# Tuning a nanobody against a DUF1722 protein

The target is a DUF1722 domain-containing protein from Bacillales.

Target sequence: MRAQLEKRWREEKYAVLFYSQRHYQAIRTYLKNPQANETKLNAIIEEAKQQPLTQGSMQNACAHMWGYFKKYATASESARYKELLLQLTGDAEEMRCFLAQLADKYSVTYLQNSTILQQKSFGKIVDKGYNKNEYD

Starting nanobody, numbered sequentially along the chain: QVQLQESGGGLVQAGGSLRLSCAASGSNFSRYLMDWDRQAPGKQRELVATITPLAVTGYADSVKGRFTISRDNAKNTVYLQMNSLKPEDTAVYYCNAVNYLGGRSGKQYWGQGTQVTVSS

Predicted complex (target, then binder):
Amino acid sequence: MRAQLEKRWREEKYAVLFYSQRHYQAIRTYLKNPQANETKLNAIIEEAKQQPLTQGSMQNACAHMWGYFKKYATASESARYKELLLQLTGDAEEMRCFLAQLADKYSVTYLQNSTILQQKSFGKIVDKGYNKNEYD
Amino acid sequence: QVQLQESGGGLVQAGGSLRLSCAASGSNFSRYLMDWDRQAPGKQRELVATITPLAVTGYADSVKGRFTISRDNAKNTVYLQMNSLKPEDTAVYYCNAVNYLGGRSGKQYWGQGTQVTVSS
Repeated sequence: MRAQLEKRWREEKYAVLFYSQRHYQAIRTYLKNPQANETKLNAIIEEAKQQPLTQGSMQNACAHMWGYFKKYATASESARYKELLLQLTGDAEEMRCFLAQLADKYSVTYLQNSTILQQKSFGKIVDKGYNKNEYD
Repeated sequence: QVQLQESGGGLVQAGGSLRLSCAASGSNFSRYLMDWDRQAPGKQRELVATITPLAVTGYADSVKGRFTISRDNAKNTVYLQMNSLKPEDTAVYYCNAVNYLGGRSGKQYWGQGTQVTVSS
């Protein structure tokens, strides 16, 4: 169903952009096809997530998500954002956690539903009992 | 422009196997997302399997675990290995190509299809 495709894309677009602007643009083009289906969408999303992370791809996605907070953020939050943006390491776990906290604080539902900001995506380790118990 | 030709269909008993091939000509095969679709008489065409330029695969739920899509970019060919075939798999199987990263691309190219018939 078309609505399900668009919901899936809204949930994944910032994750895709985080890894690959090229795949982000390819999916936008693909979704103009009235015969687009979820199996193909998911395959392209998964291919995007196999791309190597770069400072540029991570910074680009973070800047798009930060745009949701510009009108609400305190000076301290803006300063923290800028500090984190200057050096994103690994999969940017600290920045993603910060943006997730802001999405909750300011009730930004679009970002609360974005998979790149959900705890299960952060370095595979955010459940207090899960990953630490199983691999520690 | 891409031309696609399927082969490998036929009659097979339930539980059997077939391997379909789709030969592509005329363009940069490595840039295309390739699909196998199928259409049974009186039914809508449905996606069976898809494979991206980097070989990420996807399958319809009805064929997961039984069918495998693969590609050989050196031979400009995509394959569908169909195992544990059931009578419900009876259909015409079509190969499809979509230019994955061509900017304004959304154009699809279709083969003429190959019949697969699974007898009980």

Every complex described here is a computer model, so each binding outcome is a prediction rather than a measurement.

## Mutant 1: T52R/P53Y

The double swap T52R/P53Y, in the binder's CDR2 loop, ranks far lower than the parent sequence, meaning the best design so far. In the parent, Thr52 rests against the target's Ala43 and Glu47 and hydrogen bonds to Glu47, which Pro53 only grazes. The mutant cannot be placed on the target with confidence. Arginine might seem a natural partner for glutamate, but both new side chains are bulky and may not fit. Neither can be blamed individually.

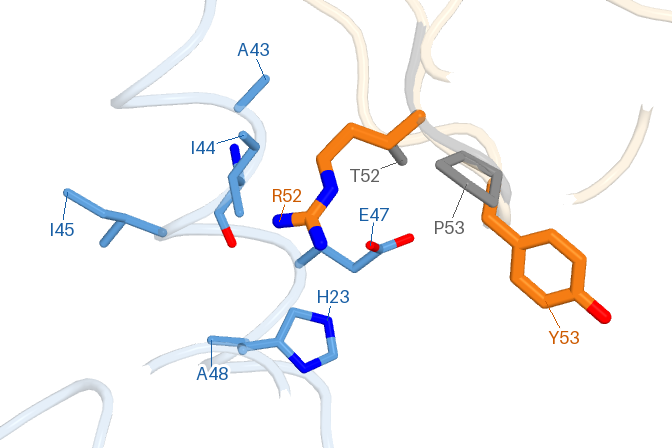
T52R/P53Y laid onto the parent's pose near target His23, Ala43, Ile44 and Glu47, with old side chains in gray, new ones in orange and target residues in blue. In every panel, a dashed line is a polar contact in that particular model; a bond that most other predictions lack is treated as absent in the text.

## Mutant 2: T52A

With T52A alone, the design ranks lower, and its pose is uncertain. Alanine lacks the hydroxyl that the binder's Thr52 offers to target Glu47, and it has less surface to lay against Ala43. Since a smaller residue also costs something, crowding is probably not the only concern here.

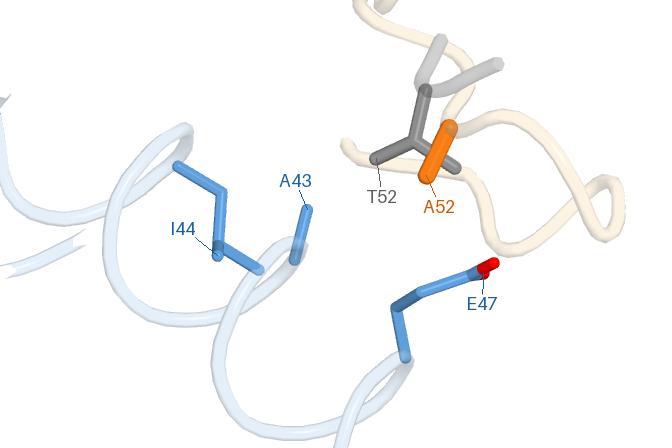
T52A beside target Ala43, Ile44 and Glu47.

## Mutant 3: G58T

G58T, further along CDR2, drops far down the ranking. The binder's Gly58 makes only glancing contact with target Thr39, and the threonine version has no reliable pose. So faint a contact explains little. Glycine may be leaving room for the target helix, or allowing a backbone shape that a branched residue resists.

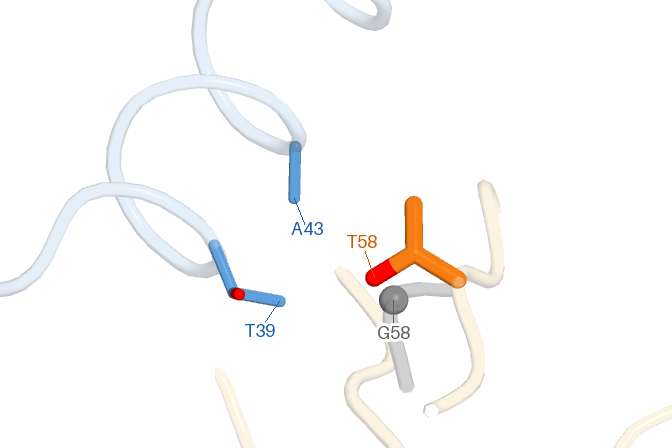
G58T near target Thr39 and Ala43.

## Mutant 4: T52L

Swapping in leucine, T52L, ranks far lower than the parent sequence, with no trustworthy placement on the target. Leucine is larger than threonine and cannot hydrogen bond to target Glu47 through its side chain. Together with the alanine result, this suggests that binder position 52 needs a compact residue with a hydroxyl.

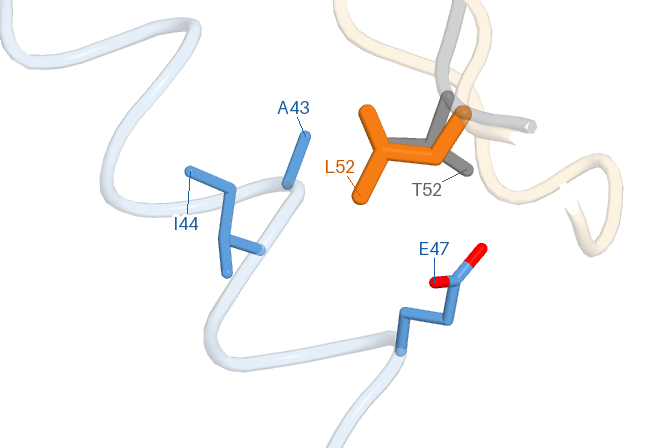
T52L next to target Ala43, Ile44 and Glu47.

## Mutant 5: G58P

The G58P mutant ranks far lower, and the model leaves its position unresolved. Proline adds a ring where the binder's glycine skims target Thr39, and it restricts the backbone. Two quite different replacements have now fared poorly, consistent with a need for glycine's small size or flexibility.

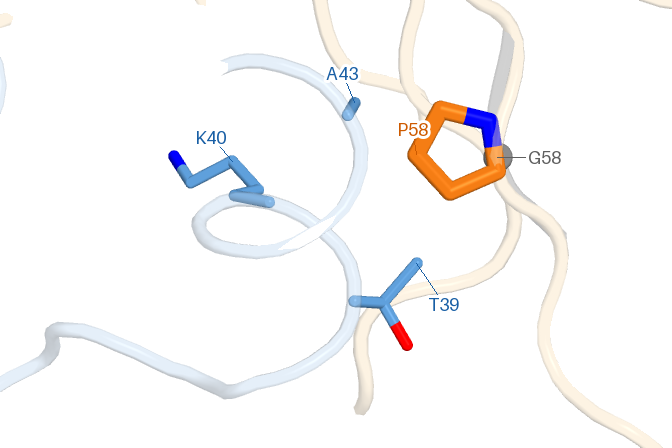
G58P laid onto the parent's pose near target Thr39, Lys40 and Ala43.

## Mutant 6: L33M

L33M, in CDR1, ranks higher and becomes the parent sequence. The binder's Met33 lies against target Lys40 and Ile44, just as leucine did, while its framework residue Leu47 gains contact with Lys40. Methionine is unbranched and flexible, so it may settle more comfortably between the isoleucine and the lysine's hydrocarbon stem.

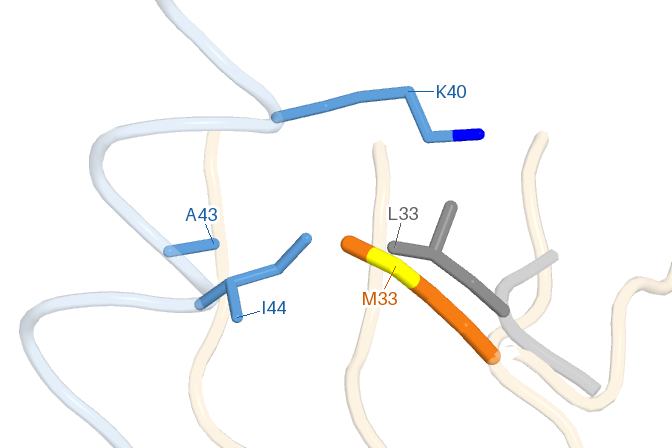
L33M with target Lys40, Ala43 and Ile44.

## Mutant 7: D35E

Lengthening a CDR1 side chain with D35E lowers the rank. Like the binder's Asp35, glutamate touches target Lys40 and forms a salt bridge with it. However, binder Leu47 and Thr50 both lose contact with that lysine. The extra carbon may hold Lys40 in a position that suits its other neighbors less well, so keeping the charge is not enough.

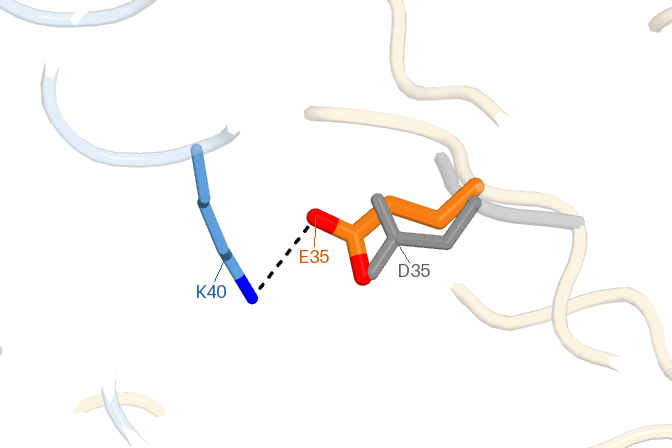
D35E and target Lys40.

## Mutant 8: R104T

R104T, in CDR3, leaves the rank about where it was. Neither arginine nor threonine at this binder position makes steady contact with the target, which fits the indifference to size and charge. Elsewhere, binder Val56 loses contact with target Glu46 at no evident cost. The parent sequence keeps Arg104.

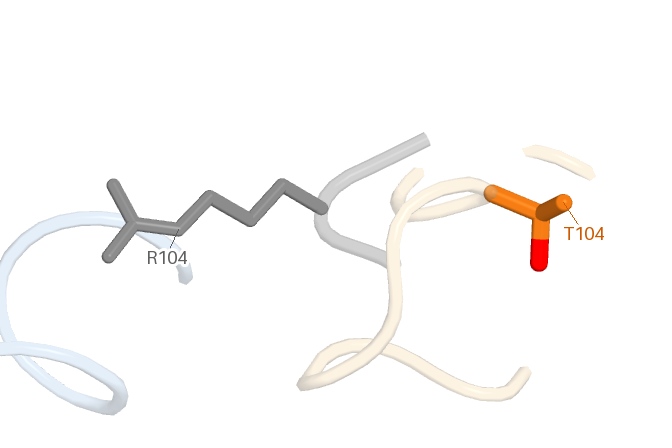
R104T, with the old binder laid onto the new pose and no target residue close enough to draw.

## Mutant 9: N96T/Y100I

The paired CDR3 swaps N96T/Y100I rank higher, and both are carried forward. The binder's Asn96 brushed target Lys40, whereas Thr96 has no steady contact. Tyr100 lay against target Ala26 and Ile44 and hydrogen bonded to Glu47. Ile100 gives up that bond but keeps the contact with Ile44.

A compact hydrophobic residue may suit this patch, or threonine may help support the loop. The contacts do not explain the gain, and neither swap is tested alone. The tyrosine's hydrogen bond is at least dispensable in this combination.

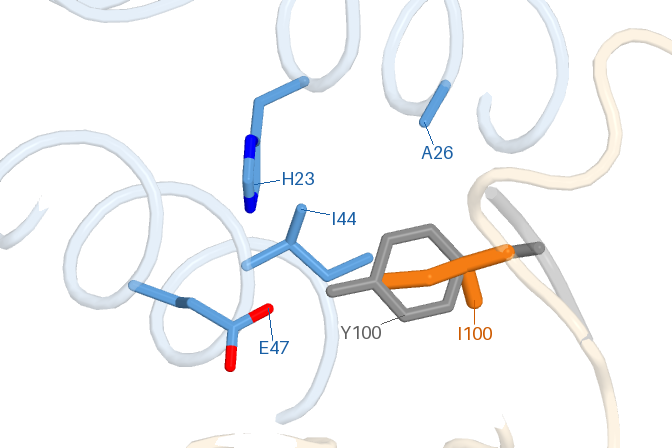
Y100I among target His23, Ala26, Ile44 and Glu47.

## Mutant 10: L101F

Another CDR3 swap, L101F, moves the design higher and gives a new parent sequence. The binder's Leu101 touched target Arg22 and His23, with a backbone hydrogen bond to Arg22. Phe101 no longer shows that bond, but it keeps both neighbors and reaches Ala26. Its broad, flat ring probably covers this stretch of helix better, and aromatic rings often pair well with arginine and histidine.

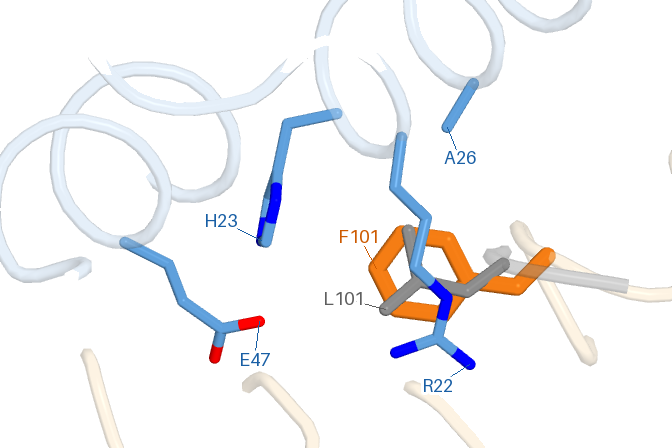
L101F alongside target Arg22, His23, Ala26 and Glu47.

## Mutant 11: V98D/F101W

Combining V98D/F101W in CDR3 produces much the same rank, so neither swap is kept. Where the binder's Val98 only grazed target Lys40, Asp98 forms a salt bridge. Trp101 meets the same target residues as phenylalanine: Arg22, His23 and Ala26. Meanwhile, binder Leu47 loses contact with Lys40.

That lysine already pairs with binder Asp35, so another acid may add little. The two swaps could also be offsetting each other.

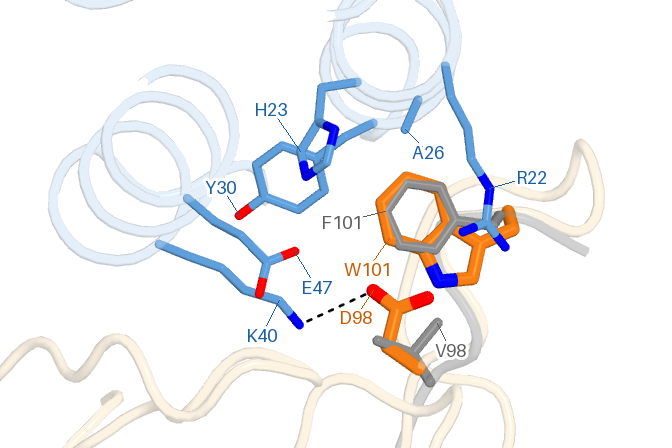
V98D/F101W with target Arg22, His23, Ala26 and Lys40 among the residues drawn.

## Mutant 12: D35V/V56N

D35V/V56N ranks far lower than the parent sequence, and no dependable pose emerges. In CDR1, valine removes the charge behind Asp35's salt bridge to target Lys40. In CDR2, polar asparagine replaces Val56, which sat against target Ala43, Glu46 and Glu47. Either change could plausibly weaken predicted binding, and this mutant cannot separate them.

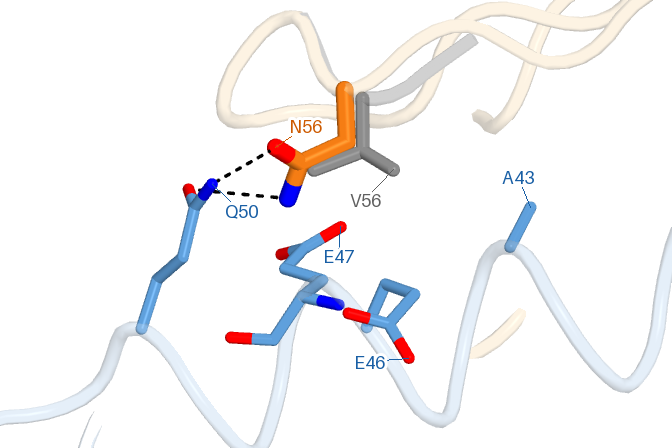
V56N near target Ala43, Glu46, Glu47 and Gln50.

## Mutant 13: L54A

Trimming CDR2 with L54A makes little difference to the rank. The binder's Ala54 still touches target Glu47 and retains the backbone hydrogen bond to it. Because that bond comes from the main chain, most of the leucine side chain appears unnecessary. With nothing gained, Leu54 stays.

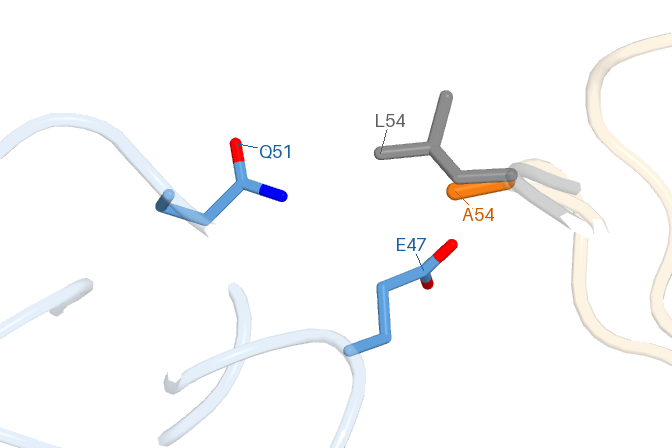
L54A beside target Glu47 and Gln51.

## Mutant 14: A55S

The neighboring swap A55S ranks about level with the parent sequence and is not adopted. Both alanine and serine at binder position 55 make only marginal contact with target Glu47. The added hydroxyl finds no hydrogen bond partner on the target, which probably explains its lack of effect.

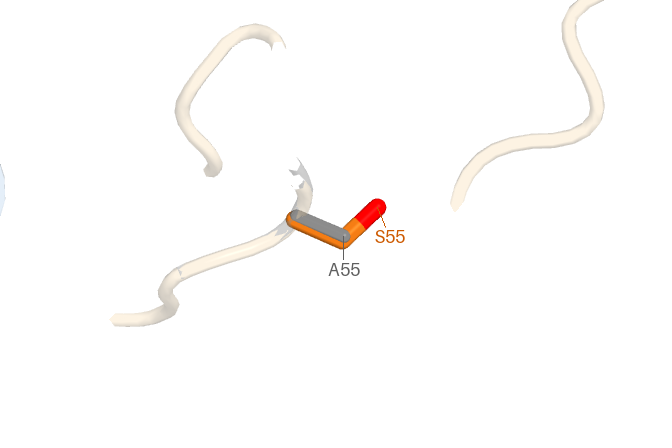
A55S, with no target residue near enough to draw.

## Mutant 15: A55S/V98S

For A55S/V98S, the rank again holds steady, and the parent sequence stands. The binder's Ser55 skims target Glu47 and Ser98 skims Lys40, much as the old residues did. Binder Leu47 picks up contact with target Asn37 without apparent benefit. As A55S is neutral alone, position 98 seems to tolerate a small polar residue too.

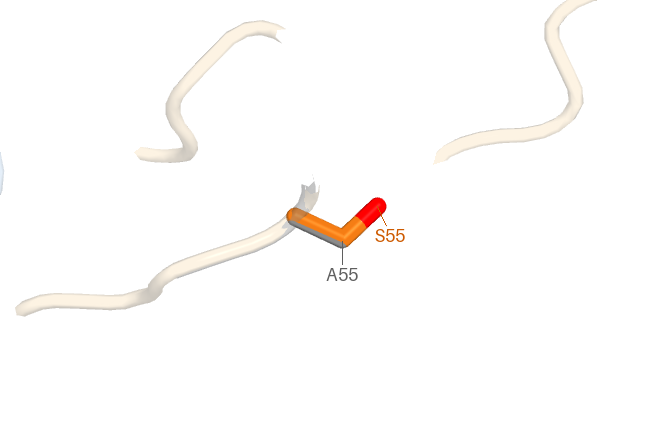
A55S from the double mutant, with no target residue within drawing distance.

## Mutant 16: T52S

The conservative swap T52S ranks lower. The binder's Ser52 preserves the hydrogen bond to target Glu47 and rests against that residue, but it lacks threonine's contact with Ala43. Binder Leu47 and Thr50 also lose touch with target Lys40. A hydroxyl alone therefore seems insufficient: threonine's methyl group probably fills space by Ala43 and helps seat the surrounding residues.

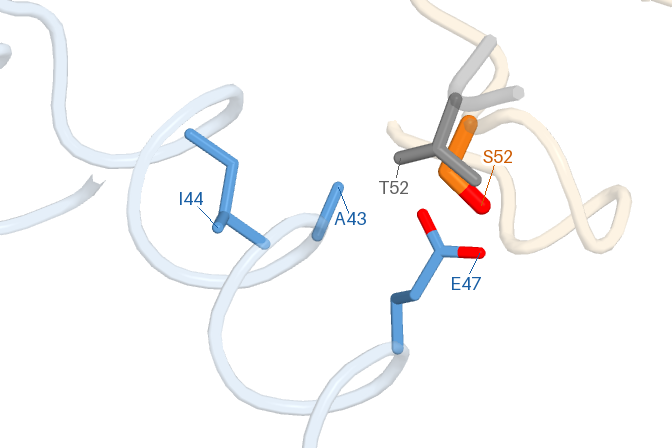
T52S with target Ala43, Ile44 and Glu47.

## What this target wants from a binder

The best design is mutant 10, which carries L33M/N96T/Y100I/L101F. It ranks far higher than the starting nanobody, and its interface is modeled with confidence.

Final sequence: QVQLQESGGGLVQAGGSLRLSCAASGSNFSRYMMDWDRQAPGKQRELVATITPLAVTGYADSVKGRFTISRDNAKNTVYLQMNSLKPEDTAVYYCTAVNIFGGRSGKQYWGQGTQVTVSS

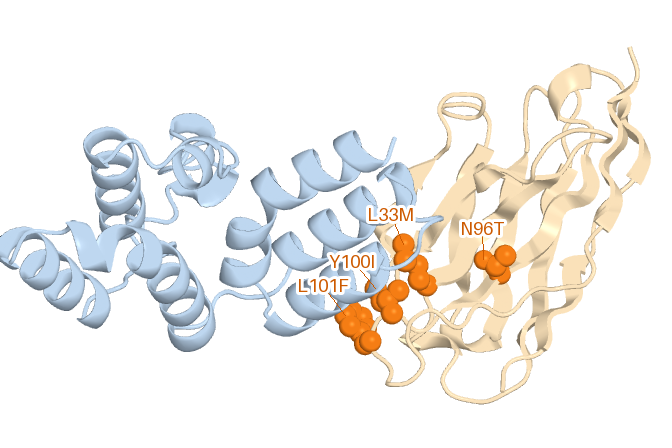
The whole final complex, with the target in pale blue, the binder in pale orange and side chains that differ from the start as orange spheres.

The predictions favor a close fit along the target helix bearing Lys40, Ala43, Ile44 and Glu47. Around Lys40, they prefer a short acid at binder position 35 and flexible, hydrophobic methionine at 33, with Leu47 and Thr50 also touching the lysine. At Glu47, they favor threonine at binder position 52, which supplies a hydrogen bond while contacting Ala43. Binder residue 54 contributes through its backbone, and Val56 provides a nonpolar surface, though it is never changed alone.

On the target helix bearing Arg22, His23 and Ala26, the models favor an aromatic ring at binder position 101. Beside it, hydrophobic Ile100 spans target Ala26 and Ile44 in the final complex, although its benefit cannot be separated from that of Thr96.

Binder positions 54, 55, 98 and 104 tolerate the swaps tried without improving. The predictions argue against replacing Thr52, putting threonine or proline in place of Gly58, lengthening Asp35, or giving up Asp35 and Val56 together.